User: Which surface of cathepsin L from Schistosoma japonicum does this minibinder cover?
Target: MFPKVFGNSPLWNDDGNELELTNKPVPSKWDWRDHGAVTAVKNQGMCGSCWAFSATGAIEGQLRRKHKKLISLSEQQLVDCSTPYGNYGCEGGYMDHAFNYLESHYIESENDYKYLGYDANCHYRKSKGVVKVKKFVDLPSKDEKTLQKAVYQYGPISVGIVALDSLIMYKSGVFESNDCKYGDINHGVLVVGYGNEHGKDYWLIKNSWGDLWGSKGYFKLRRNKHNMCGVASNASFPLLL
Starting binder: MKYEEVFKGKTIKEVIEELRKLKEEGQDEVKEFFIEFRRKFSGKRPFNFPALPESLEEFIKYLERLEKKGYDFE

A model of the two together, with the target as the first chain:
């Protein structure tokens, strides 16, 4: 598999990156919600803006890690304003393109740039900005061990998955499906933790379909079983200024 | 109802017309229509998966936006 080609990718190993992953074992279970790094579950509505919710989730986590603040950040700004960076608003986009846009623009809070759930004109105001992205990191594709270390060391991480219709019906437990190998990665979500449930390793994932879907808006995706649903294929996270 | 039949061999425009008729006849279930739509609408667009619609009207309005922008089934 080729690394994701987007500006400065891959930054992880080739650039003498300032990031270091630990050589030491990481905990067998981790949940960033326990550390004040995850906002409430949101609802994208009938707008294909999952990429924006994934991006804001990763930035919100970094905001807590770097600046000790937990502020809900604006998906609508990304929808309206990142089109020049290769996003398509409610018709889709990429978390990395959102991070790239934010290298030169501040992201506003949810309260200052409210979510509409449809495409609107960009009305970004720098004076209302919270934070900028310094750079972003693409993790090695399909490498779930590296993803685990990165989640523990660096916070919630944006990932893409193959979202199946069976995921729409998810209620509880550790989700897995062989049908994912026939699908395309089409949904951006946020890994906020990991663990093991009844002998099955899982990723703990924050979705953006409201808190009545799944397990209070979350689901557990089988971990360490052949990159289930592509979870480690397009993993990335931002570093803030 | 056979949700597949609403979509079989139809454009998004034709599906909208059919769903509008069903809504006028009292249909208010939306989940199975949305699932069937996702099966036929390619996932080849970049990360574009929406939330489950809360009503048939919300789903129809979403399809109308897609159709207006020139999207269709393959």

Expert: It covers the protease's active-site cleft. A binder loop runs past the target's G93, N186 and W209, while binder helix 3 lies by the target's D165 and I168, and helix 4 by its M46 and E91. Every structure and ranking here is a computed prediction, with no experiment behind it.

User: How does the variant R45L/F49P/L66K fare?

Expert: It ranks far worse than the start, which remains the incumbent. No reliable pose emerges. Binder F49 hydrogen-bonds through its backbone to the target's Q44 and N186, and proline, lacking an amide hydrogen, may disrupt that pairing, though the substitutions are not separated.

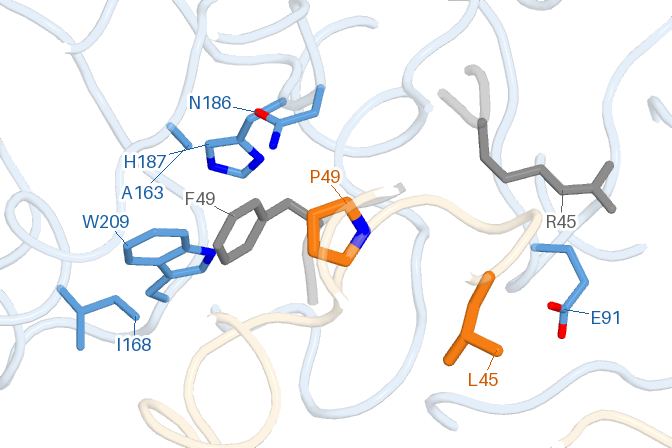
Binder substitutions F49P and R45L near target E91, N186 and W209, with old side chains gray, new ones orange and target residues blue. The close-ups each come from a single predicted structure, whose polar contacts are dashed; the description keeps to bonds found in a majority of the models.

User: What about F49S/L52P/Y62R?

Expert: This ranks better and becomes the incumbent. Binder S49 keeps the backbone bonds and adds a hydrogen bond to the target's N186 backbone, while P52 reaches target W209. Binder R62 bonds to the target's M46 and C90 backbones and forms a salt bridge with its E91. The binder's unchanged R38 also engages target A163, D165 and I168. No single substitution can claim the gain.

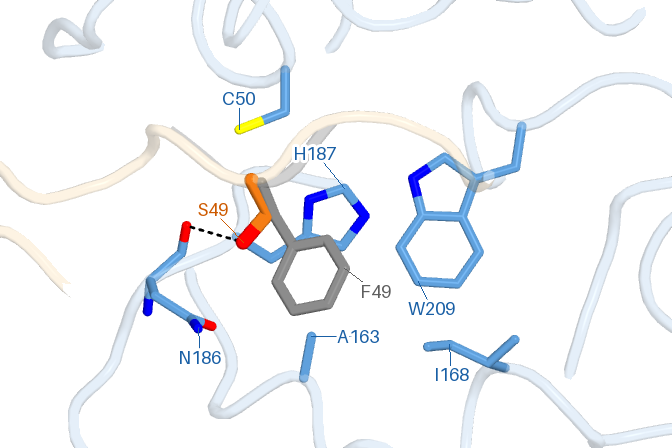
F49S beside target A163, N186, H187 and W209.

User: And K31L?

Expert: It ranks better and is carried forward. Both side chains, on binder helix 3, rest against the target's M169. Leucine probably suits that greasy neighbor better than a charged lysine does.

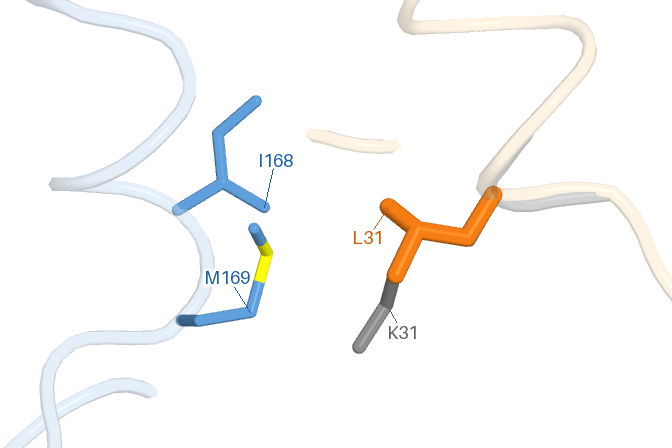
K31L beside target I168 and M169.

User: What does R38S/P46V do?

Expert: The pair ranks far worse. Serine loses binder R38's salt bridge to target D165, its bond to the A163 backbone and its packing against I168. In the binder loop, V46 still lies against target Y94, and the backbone bond to target G93 passes to binder F47. Losing the arginine seems the likelier cost.

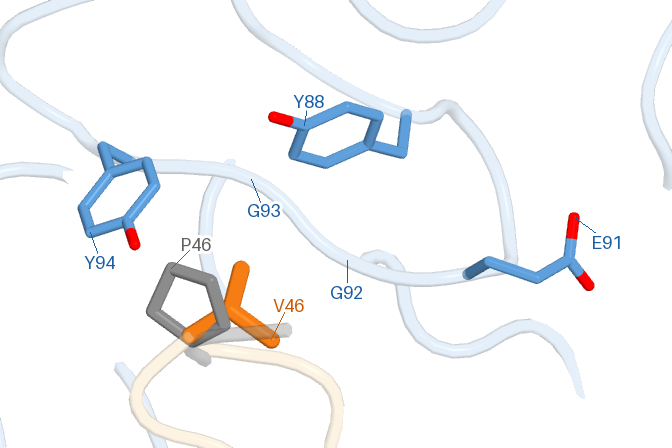
P46V beside target G92, G93 and Y94.

User: How about R65V?

Expert: It ranks worse. On binder helix 4, R65 leans on the target's Y118, whereas valine makes no lasting contact, presumably because it is too short.

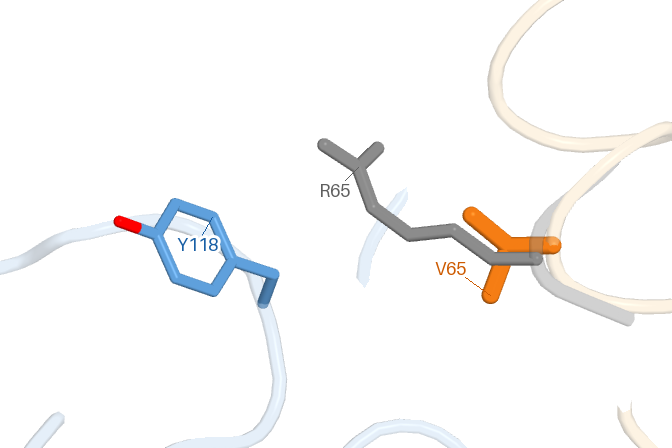
R65V beside target Y118.

User: Where does N48S/A51V land?

Expert: It ranks far worse, with no dependable pose. In the incumbent, binder N48 pairs backbones with target N186, and binder A51 does so with target G45 while nestling against W209. A branched valine may crowd that spot, but serine could also contribute.

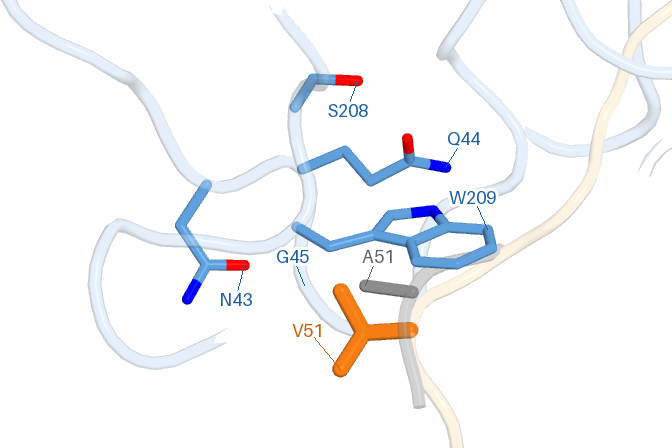
A51V beside target Q44, G45 and W209.

User: And R39W/S49T?

Expert: That variant ranks worse. Binder T49 reproduces serine's contacts. On binder helix 3, W39 trades a salt bridge with the target's D165 for a hydrogen bond, and R38 slips off target I168. The lost charge pairing is a plausible cause.

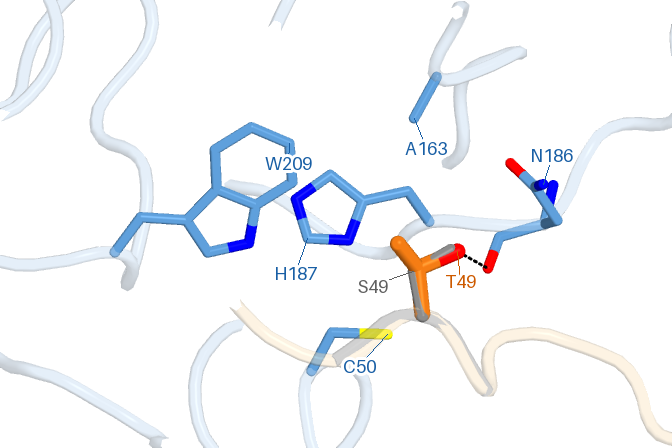
S49T beside target A163, N186 and H187.

User: What happens with R45L/F59L?

Expert: It ranks better and takes over as incumbent. Where binder R45 touches the target's Y88 and E91, leucine spreads across N87, Y88, G92, G93 and Y94, and both it and binder K44 pair backbones with target E91. On helix 4, binder L59 only grazes target M46, which binder F37 now touches. Leucine seating between the tyrosines probably helps, though it is not tested alone. Its presence in the earlier poseless variant shows how companions can mask a substitution.

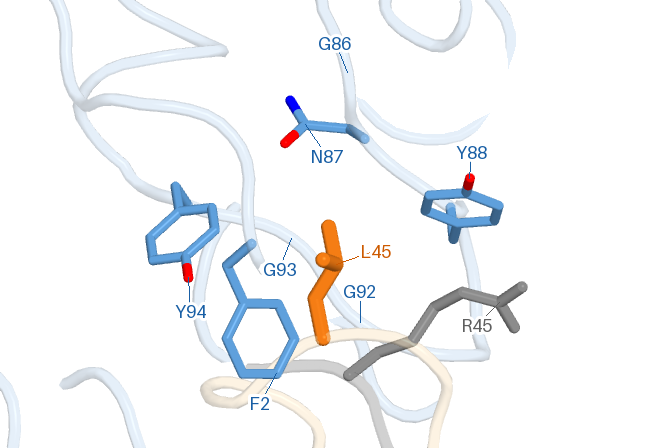
R45L beside target N87, Y88, G93 and Y94.

User: What of P50K/L59A?

Expert: This ranks far worse. Binder K50 still touches the target's M46 but lacks proline's backbone bond to target W209. Binder A59 leaves the interface, and binder F34 and F37 both come away from M46. Packing around that methionine may have loosened through either substitution.

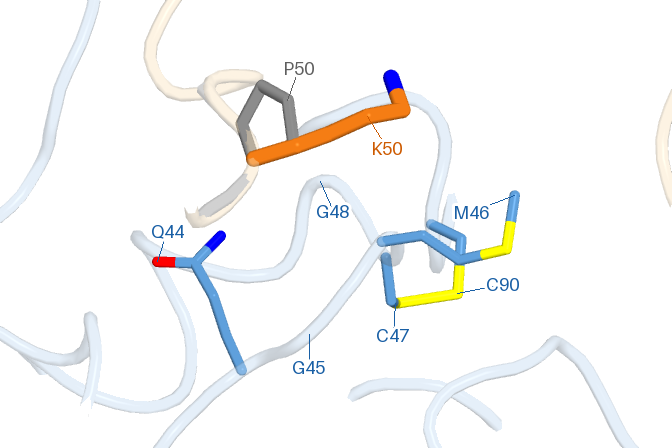
P50K beside target Q44, G45 and M46.

User: How does N48D/P50A compare?

Expert: It ranks about level, so the incumbent stays. Binder D48 keeps the backbone pairing with target N186, and binder A50 still touches target M46. The bond to target W209 disappears here too, so its loss alone is unlikely to explain the previous result.

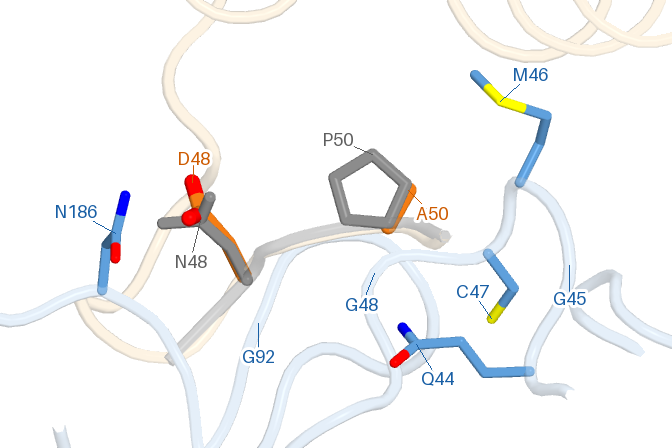
P50A and N48D near target G45, M46 and N186.

User: And L45F/E58F/R65E?

Expert: The trio ranks worse. Binder F45 touches only the target's E91, giving up leucine's broad contact, and the backbone pairing of binder residues 44 and 45 is lost. Binder F58 scarcely meets target M46, while binder E65 puts a negative charge near target D119. Poor fit and repulsion could both matter.

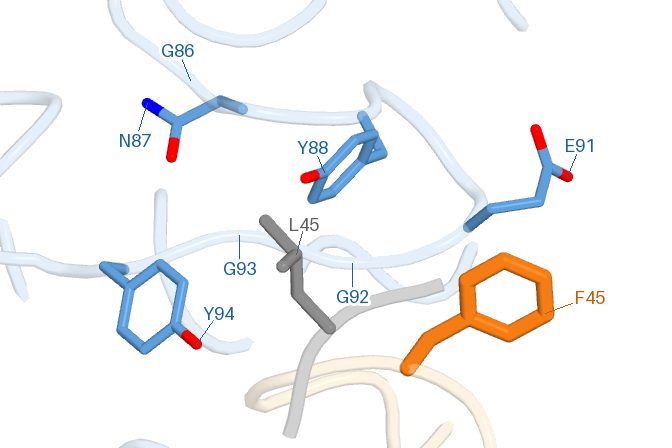
L45F beside target Y88, E91 and Y94.

User: What does F47M change?

Expert: The rank is essentially unchanged, and phenylalanine stays. Binder F47 fills a pocket lined by the target's Y94, M95, G160, I185, H187 and N234. Methionine keeps the backbone bond to target G93 and settles against M95, N186, H187 and G188, suggesting that a flexible hydrophobic chain can replace the ring.

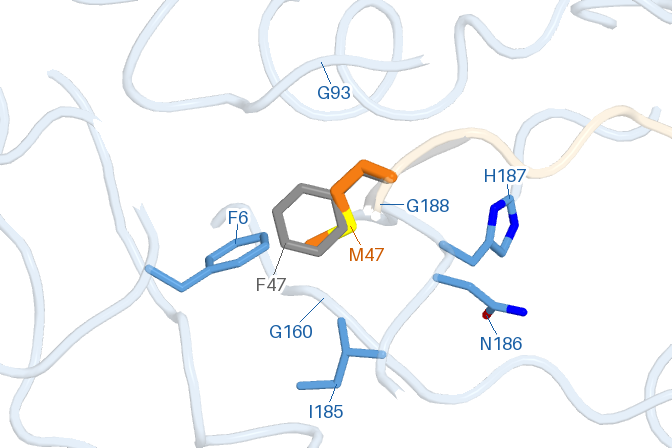
F47M beside target G93, G160, H187 and G188.

User: How about R62I/Y71R?

Expert: It ranks far worse. Binder I62 still touches the target's M46 but cannot make arginine's bonds to the M46 and C90 backbones or its salt bridge to E91. Binder R71, in the loop after helix 4, forms its own bridge to target E91, so a positive charge nearby apparently does not replace R62's network.

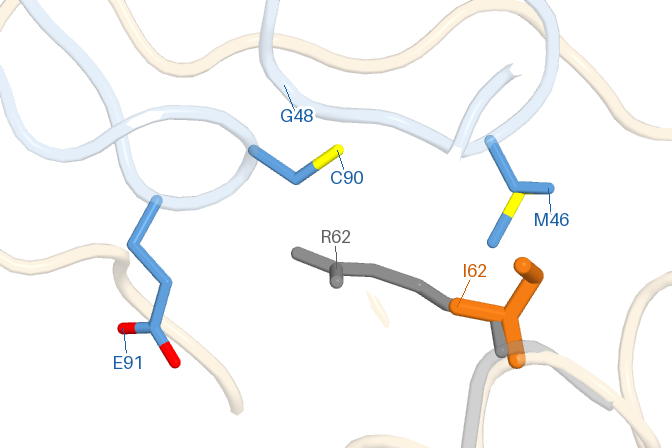
R62I beside target M46, C90 and E91.

User: And P46T/E58V/Y71H?

Expert: This ranks far worse than the incumbent. Binder T46 touches the target's Y88 and G92 as well as Y94, but neighboring K44 loses its hold on target Y88 and E91. Binder V58 and H71 merely brush target M46 and E91, respectively. Proline may help shape the loop, although neither variant replacing it does so alone.

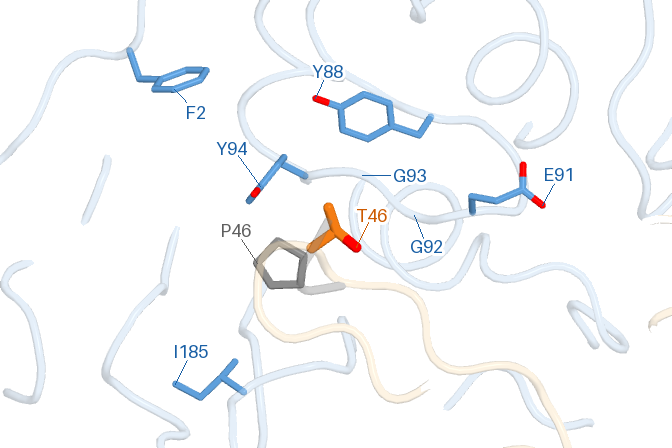
P46T beside target Y88, G92 and Y94.

User: What about L31E/R39L/L59F?

Expert: It ranks far worse. Binder E31 brings a charge beside the target's hydrophobic I168 and M169 and hardly touches them, while binder L39 forfeits the salt bridge to target D165. Binder F59 regains contact with target M46, but binder K44 lets go of target Y88 and E91. The helix 3 losses fit the earlier results at positions 31 and 39, without proving either responsible.

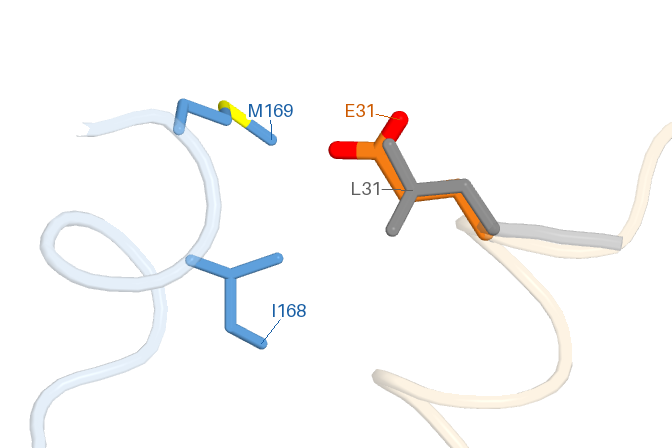
L31E beside target I168 and M169.

User: Which design comes out on top?

Expert: The one carrying K31L/R45L/F49S/L52P/F59L/Y62R, which ranks far better than the start and has a confidently predicted interface.
Final binder: MKYEEVFKGKTIKEVIEELRKLKEEGQDEVLEFFIEFRRKFSGKLPFNSPAPPESLEELIKRLERLEKKGYDFE

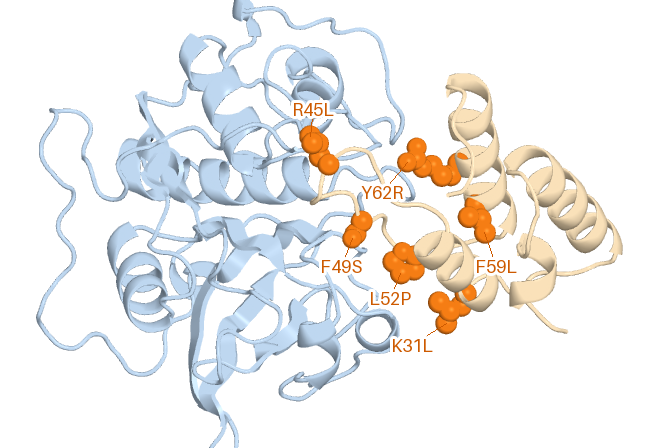
The whole final complex, with the target pale blue, the binder pale orange and side chains differing from the start as orange spheres.

User: What does this target want from a binder?

Expert: The predictions favor a loop that pairs its backbone with the target's G45, E91, G93 and N186. Along that binder loop they favor leucine at 45 against the target's tyrosines, proline at 46, phenylalanine or methionine in the pocket at 47, serine at 49 and alanine at 51. Aspartate at 48 and alanine at 50 appear tolerated together.

On the binder's helices, they favor leucine at 31 against target M169, arginines at 38 and 39 facing target D165, arginine at 62 by target C90 and E91, and arginine at 65 reaching target Y118. Hydrophobic binder residues such as F34 and F37 cover the target's M46.

The modelled results argue against removing those arginines, charging position 31, placing an acid near target D119, or introducing proline at 49 or extra bulk at 45 and 51. Only K31L, R65V and F47M are tested singly, so the other preferences are inferred from combined substitutions.